# Swapping residues on a minibinder for a MerR family regulator

The target, a MerR family regulatory protein from Candidatus Kryptonia, or possibly one domain of it: MIYYIKDLALRLGVSRVTIINWEKRGFLKKPKRDKNNRRIYTDDDIREILSLVRETDYFKNLKKYRRNKKSNQTG

The starting minibinder, 92 residues long: GEFTEEEEFIMHDVQMLIEREADSIEDALEAGEIEREDVEGLLREAARRLARKIRRILRGYSLERKLEFLQEVDDSKYLQMLYRLVKEELRR

Modelled complex:
Amino acid sequence: MIYYIKDLALRLGVSRVTIINWEKRGFLKKPKRDKNNRRIYTDDDIREILSLVRETDYFKNLKKYRRNKKSNQTG
Amino acid sequence: GEFTEEEEFIMHDVQMLIEREADSIEDALEAGEIEREDVEGLLREAARRLARKIRRILRGYSLERKLEFLQEVDDSKYLQMLYRLVKEELRR
């Protein structure tokens, strides 16, 4: 199955800009492109990226921030 | 010009708001639910809504700093157009 960057962004809960910046910094490998120059990801690519990103302290802190923000917005 | 970790988290949320609006319009166009001639008007309306939300989220920041939160990428032309329109609305 072929996925696009918006599918990866949705699964991670981050912006496409963030994913592209991670790629530019070398945190993520550069993906293949289709004939329209869109980034494409396989199932294996998705699983690898999710595993890599979700184990970082940065991502864990992002989840904490969102929980706190959601709670504060109801107050 | 660096962002703190918390500012990066805010930037993620702001960028995702913009991305979701652009994706919604693009998906509706591809599904035939709207016409190509409707797209610009819908993007401008979305930009006005986004600008109001972004002003609230980023209150306390200068206009120049708010614009720094809106980093564009070479992704889709509708997303690029929406970023430009949001920046225009913030400058008004």

The site includes target residues G13 to T18, a hydrophobic patch formed by Y58, L62 and Y65, and positive side chains such as K6, R16 and R66. The binder lays its first helix across this surface, with a loop alongside. All structures here are computational estimates, as is every rise, fall or lack of change in affinity.

## Step 1

Binder I10 rests on target Y65, while binder E19 touches target S15 and R16 and hydrogen-bonds to the backbone of R16 and V17. What do I10V and E19W do?

Predicted affinity is lower, and no reliable binding mode emerges. One possible cause is that tryptophan cannot accept hydrogen bonds as glutamate does.

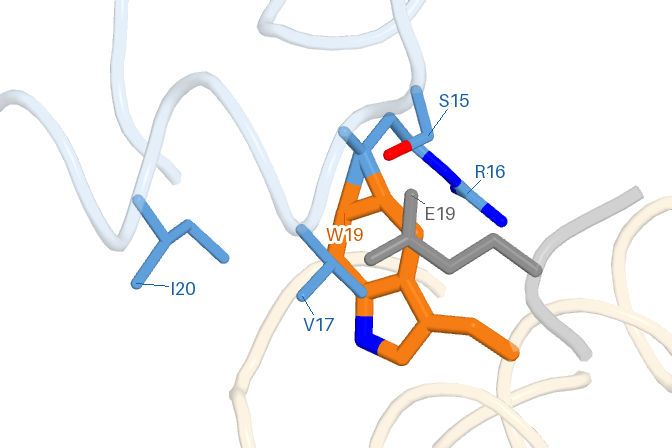
E19W, with the old side chain gray, the new one orange, and target S15, R16 and V17 blue. Only one of the repeated predictions is pictured each time, with dashes for its possible hydrogen bonds; the text follows the consensus of the predictions, so the two can differ.

## Step 2

Binder F9 lies against target Y58, N61, L62 and Y65, binder M16 covers target G13 to S15, and the binder's loop residue D75 salt-bridges target R16. How do F9K, M16R and D75P fare?

They lower predicted affinity and leave the placement uncertain. Extra positive charge probably suits this basic site poorly.

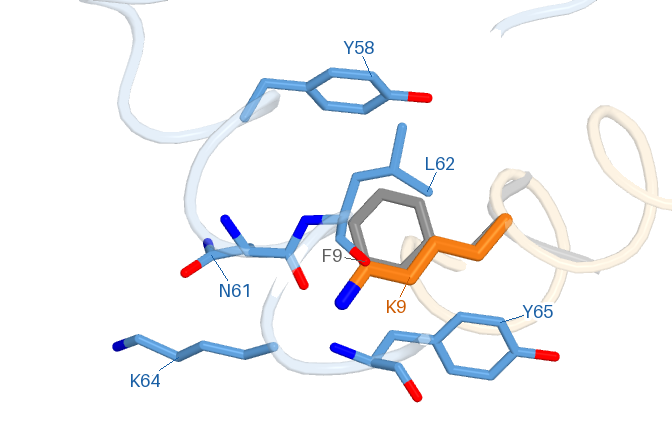
F9K laid onto the earlier pose, beside target Y58, L62 and Y65.

## Step 3

Binder D75 pairs with target R16, and Y83, in the binder's fourth helix, grazes target V17. What follows from D75E and Y83D?

Predicted affinity drops, with no dependable structure to explain why. Glutamate keeps the charge, so its extra length or the lost tyrosine may be responsible.

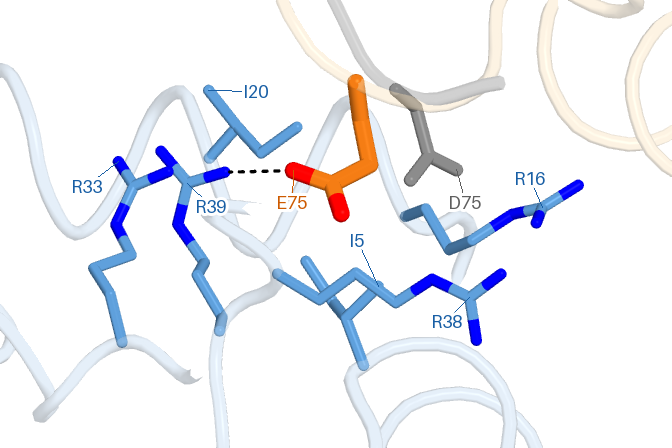
D75E near target R16, R33 and R39.

## Step 4

Binder E5 touches target Y58 and hydrogen-bonds to N61. In the binder's loop, Q71 skims target V17, and V73 meets target V17 and I20. What about E5Y, Q71E and V73Q?

The result is lower predicted affinity and an unsettled pose. Polar glutamine may be a poor partner for valine's hydrophobic neighbors.

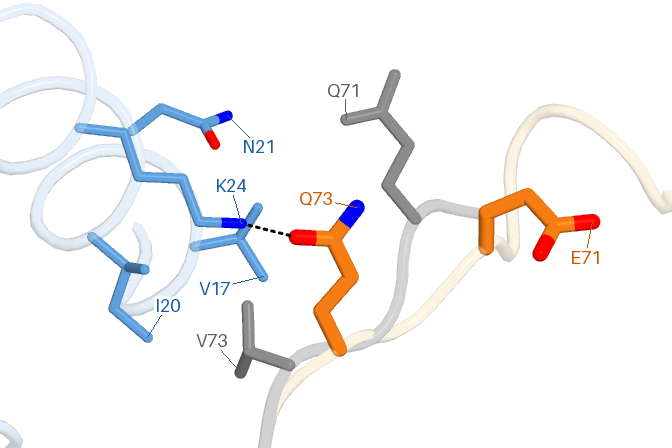
V73Q and Q71E beside target V17, I20 and K24.

## Step 5

Binder F9 occupies the hydrophobic patch, Q15 hydrogen-bonds to target S15 and touches V17, and binder E19 holds the target backbone. Do F9Y, Q15Y and E19R change anything?

Predicted affinity falls, and the binder cannot be placed reliably. Repulsion between the new arginine and target R16 is a plausible contributor.

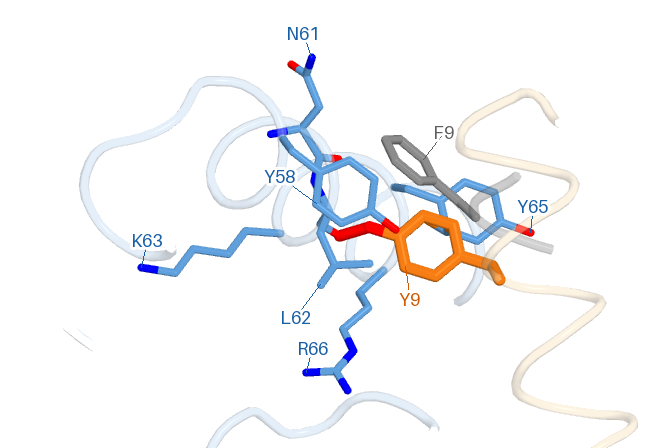
F9Y among target Y58, L62 and Y65.

## Step 6

Binder E8 and Q15 hydrogen-bond to target Y58 and S15, respectively. What happens with E8F and Q15N?

Predicted affinity is about the same, so the starting design stays. Binder F8 meets target N21 and R25, and binder N15 touches target V17. Gains, including a salt bridge from binder E19 to target R16, may offset the lost hydrogen bonds.

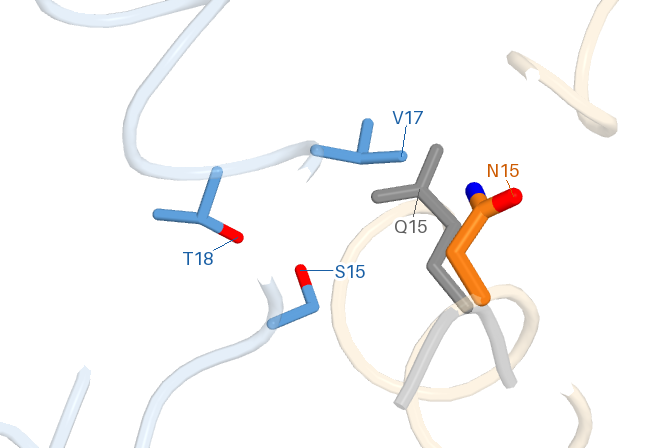
Q15N beside target S15, V17 and T18.

## Step 7

Binder H12 hydrogen-bonds to target T18 and Y58 and touches L62. Binder M16 covers target G13 to S15, and binder Q71 brushes target V17. What comes of H12D, M16Q and Q71R?

Predicted affinity is far higher, making this the best design so far. Binder D12 touches target V14, hydrogen-bonds to T18 and to both the backbone and side chain of S15, and salt-bridges R66, replacing binder D13 in that pairing. Binder Q16 bonds to the backbone of target G13, while binder R71 makes only glancing contact. Binder E8 and E19 gain salt bridges to target R25 and R16, respectively.

A short carboxylate seems well matched to clustered hydrogen-bond donors beside an arginine, although the three swaps share the credit.

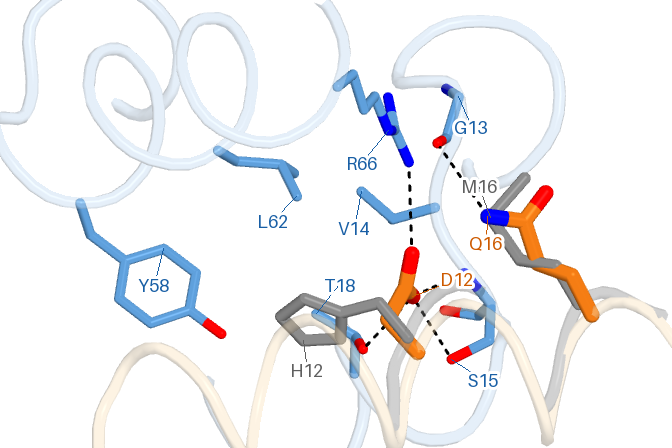
H12D and M16Q with target G13, S15, T18 and R66.

## Step 8

Binder Q16 bonds to target G13, and binder E19 engages both the charge and backbone of target R16. How do Q16P and E19R compare?

Predicted affinity is much lower, with no trustworthy pose. Proline probably disturbs the first helix, while arginine brings like charges together.

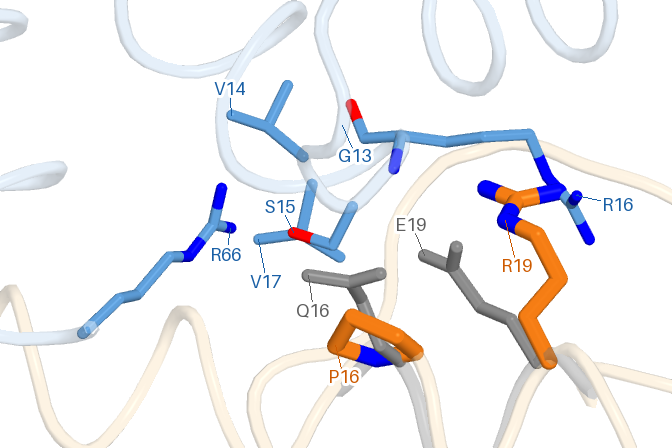
E19R and Q16P laid onto the earlier pose, near target G13, S15 and R16.

## Step 9

Binder E8 salt-bridges target R25 and hydrogen-bonds to Y58, whereas binder M11 has no lasting contact. What do E8F and M11Q bring?

They give higher predicted affinity, and both are carried forward. Binder F8 leans on target Y58, and binder Q11 hydrogen-bonds to target N21. These contacts apparently outweigh binder Q16 losing its bond and binder R71 approaching the like-charged target K24. E8F was also part of the neutral step 6, so it is no assured gain alone.

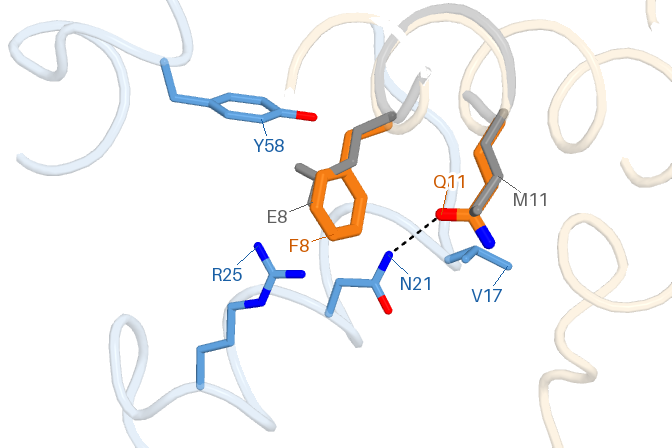
E8F and M11Q with target N21, R25 and Y58.

## Step 10

Binder Q11 bonds to target N21, D12 to target S15, T18 and R66, and binder Q15 touches target V17. What is the effect of Q11I, D12N and Q15F?

Predicted affinity falls sharply. In the binder, N12 keeps the hydrogen bonds but lacks the salt bridge, I11 finds no stable partner, F15 still touches target V17, and E19 loses its salt bridge. This suggests that charge matters at position 12, without isolating it.

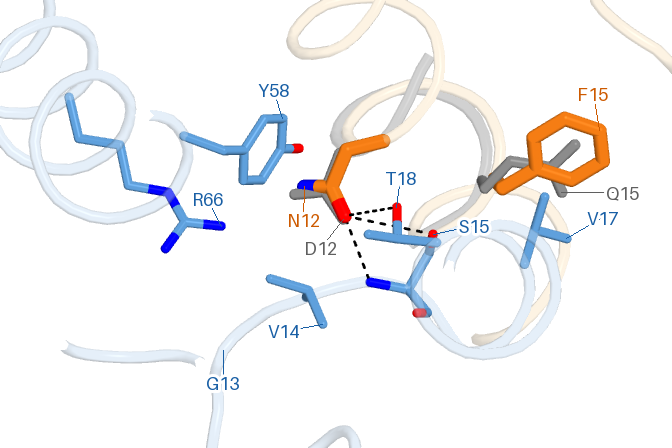
D12N and Q15F near target S15, V17 and R66.

## Step 11

Binder D27 and D75 form salt bridges with target K6 and R16, respectively. Where do D27W and D75W lead?

They lead to far lower predicted affinity. Neither tryptophan settles against the target, and binder Q11 loses its hydrogen bond. Bulk appears to be no substitute for charge pairing here.

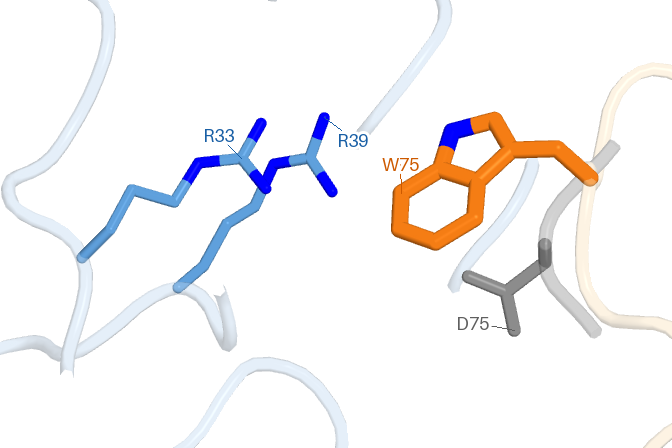
D75W with the old binder laid onto the new pose, near target R33 and R39.

## Step 12

Binder F9 sits in the hydrophobic patch, and binder E19 pairs with target R16. How does the design respond to F9K and E19Q?

Its predicted affinity is much lower and its placement unclear. Lysine likely suits the patch poorly, and glutamine cannot form a salt bridge.

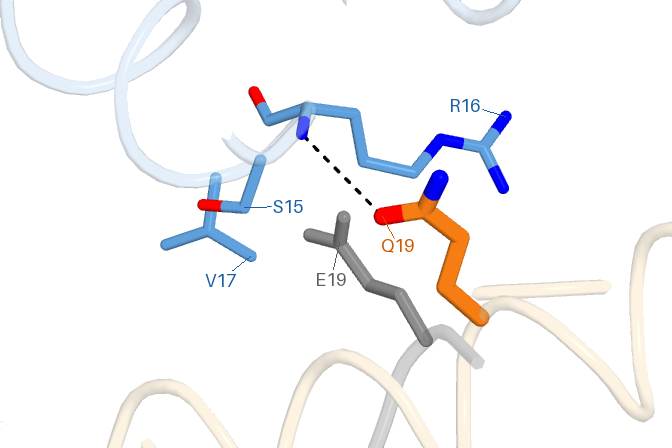
E19Q beside target S15, R16 and V17.

## Step 13

Binder Q11, Q15 and E19 contact target N21, V17 and the S15 to V17 stretch, respectively. What if they undergo Q11V, Q15V and E19G?

Predicted affinity holds roughly level, and the swaps are not kept. The pose shifts: binder V15 meets target V17, T18 and N21, while binder V11 and G19 make little contact. Binder D12 gains bonds to target W22 and R25. The rearrangement may compensate for losing E19, which is dispensable in this combination.

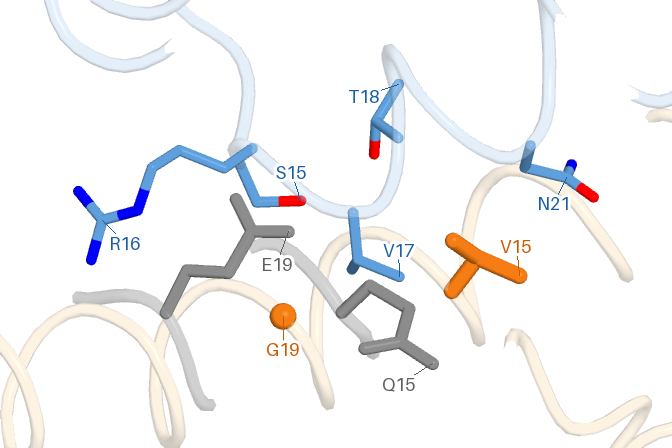
Q15V and E19G with target V17, T18 and N21.

## Step 14

Binder F9 rests among target Y58, L62 and Y65, and binder D12 links target S15, T18 and R66. What do F9Y and D12F produce?

Predicted affinity is far lower, and the binder docks differently, with Y9 on target N68 and K69 and binder F12 on target S15. Phenylalanine cannot supply aspartate's polar bonds, which may explain the move.

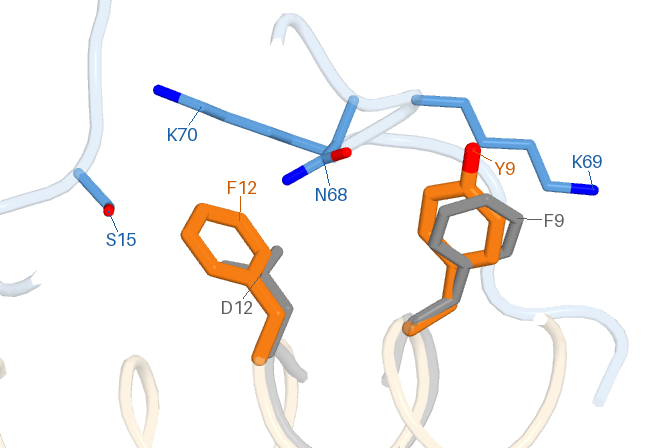
D12F and F9Y with the old binder laid onto the new pose, near target S15, N68 and K69.

## Step 15

Binder F8 touches target Y58, D12 holds its polar network, and L79, in the binder's fourth helix, just reaches target R16. What about F8H, D12F and L79N?

Predicted affinity drops steeply, without a credible pose. D12F is again a suspect, though a polar residue at 79 might also weaken the fold.

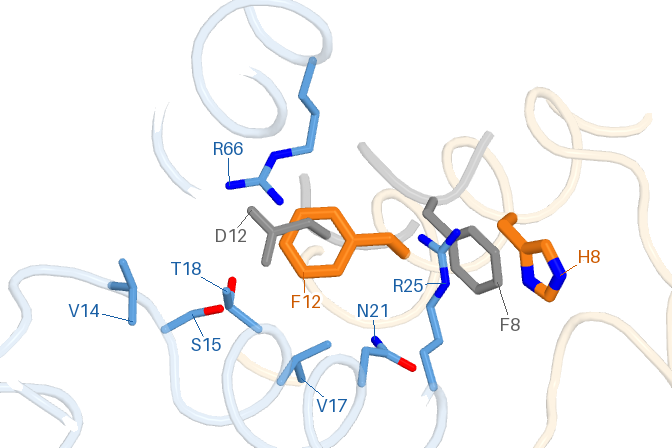
D12F and F8H near target S15, T18, R25 and R66.

## Step 16

Binder D12 and E19 both bond to the target backbone, and pair with target R66 and R16, respectively. How do D12E and E19A perform?

Much lower predicted affinity results, and the arrangement is uncertain. Since step 13 tolerates losing E19, glutamate may be too long for position 12, though that comparison involves other swaps.

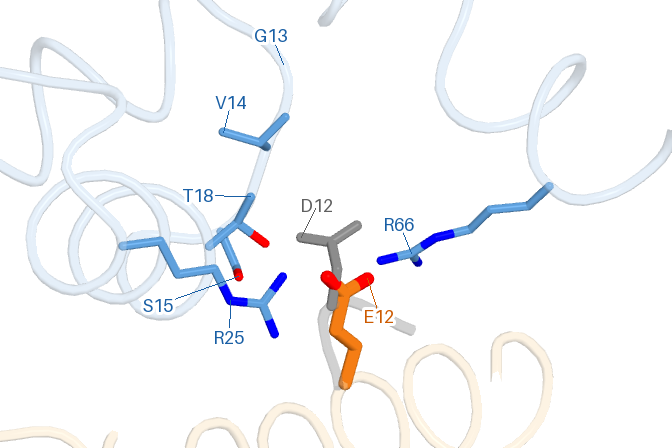
D12E beside target S15, T18 and R66.

## Step 17

Binder F9 spans the hydrophobic patch, while binder D23 touches target K6 and salt-bridges R16. What follows F9V and D23S?

Predicted affinity is lower. Binder V9 reaches only target L62, and binder S23 scarcely meets target R16. Binder E5 moves from target N61 to bond with R25 and Y58, apparently too little to repay the lost packing and charge pairing.

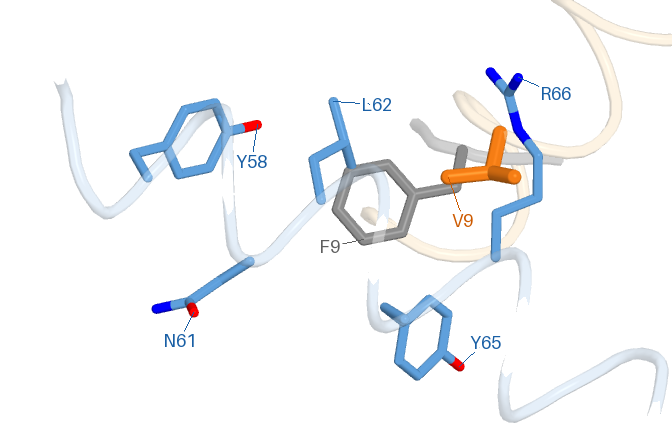
F9V among target Y58, L62 and Y65.

## Step 18

Binder E5 hydrogen-bonds to target N61, and binder E6 lies on target Y65. Do E5D and E6L matter?

Predicted affinity is essentially unchanged, so the best design so far stands. Binder D5 salt-bridges target R25, binder L6 stays on target Y65, and binder R71 gains a hydrogen bond to target N21. The contacts seem to trade evenly.

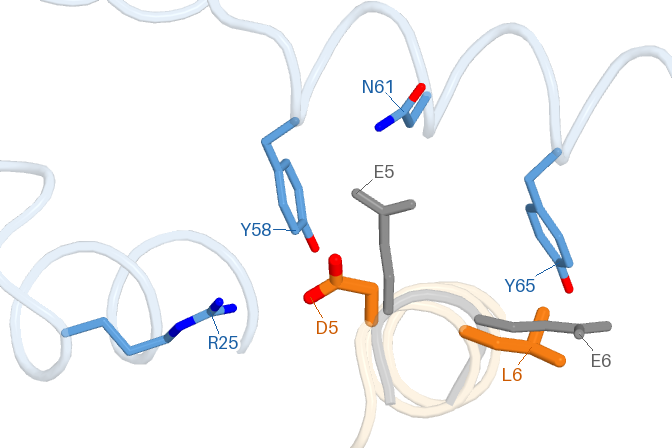
E5D and E6L with target R25, N61 and Y65.

## Step 19

Binder F9 covers the hydrophobic patch, D12 bonds to target S15, T18 and R66, and binder Q15 touches target V17. What happens with F9M, D12L and Q15F?

Predicted affinity is far lower, and no clear binding mode appears. Leucine probably leaves the target's hydrogen-bond donors without a partner, though the other swaps may contribute.

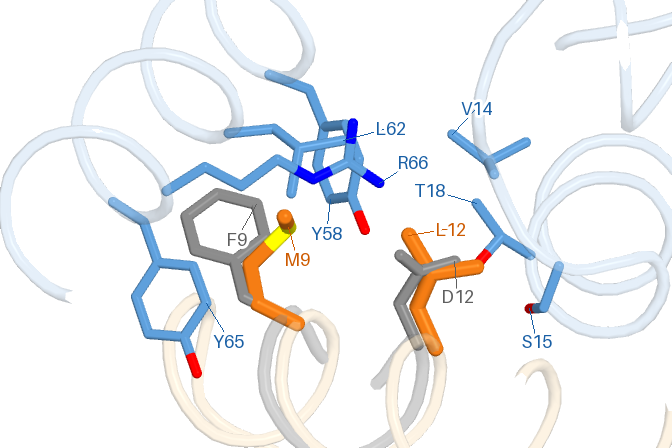
D12L and F9M laid onto the earlier pose, near target S15, Y58 and R66.

## What this target wants

The best design overall comes from step 9. It carries E8F, M11Q, H12D, M16Q and Q71R, with a confidently modelled interface and far higher predicted affinity than the start.

Its sequence: GEFTEEEFFIQDDVQQLIEREADSIEDALEAGEIEREDVEGLLREAARRLARKIRRILRGYSLERKLEFLREVDDSKYLQMLYRLVKEELRR

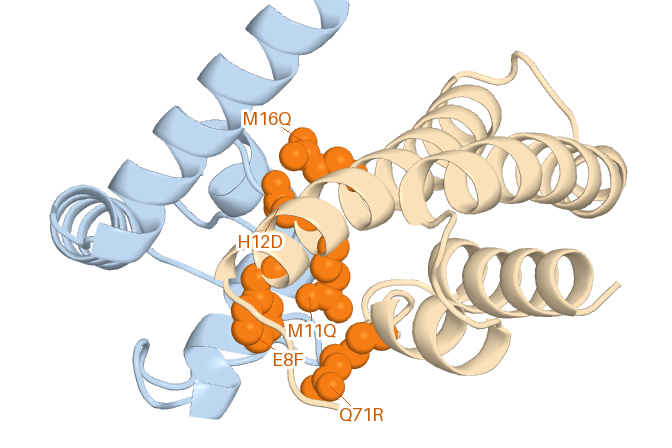
The final complex, with the target pale blue, the binder pale orange and the changed side chains as orange spheres.

The predictions favor a first helix that combines aromatic packing with well-placed acids, although every step changes several residues and single roles remain inferences. Binder position 12 appears to need aspartate, facing target S15, T18 and R66: every variant replacing it has far lower predicted affinity, even with asparagine or glutamate. Binder position 9 favors phenylalanine against target Y58, L62 and Y65, supported by binder F8 and Q11 together.

Acids at binder positions 19, 23, 27 and 75 complement target R16 and K6, though one shifted pose manages without E19. Binder Q16 covers target V14 and S15, and binder V73 offers a hydrophobic partner to target V17 and I20. Binder positions 5, 6 and 15 allow some variation.

The predictions argue against positive charge at binder positions 9 and 19, hydrophobic side chains at 12, proline within the first helix, and tryptophan in place of the salt-bridging acids.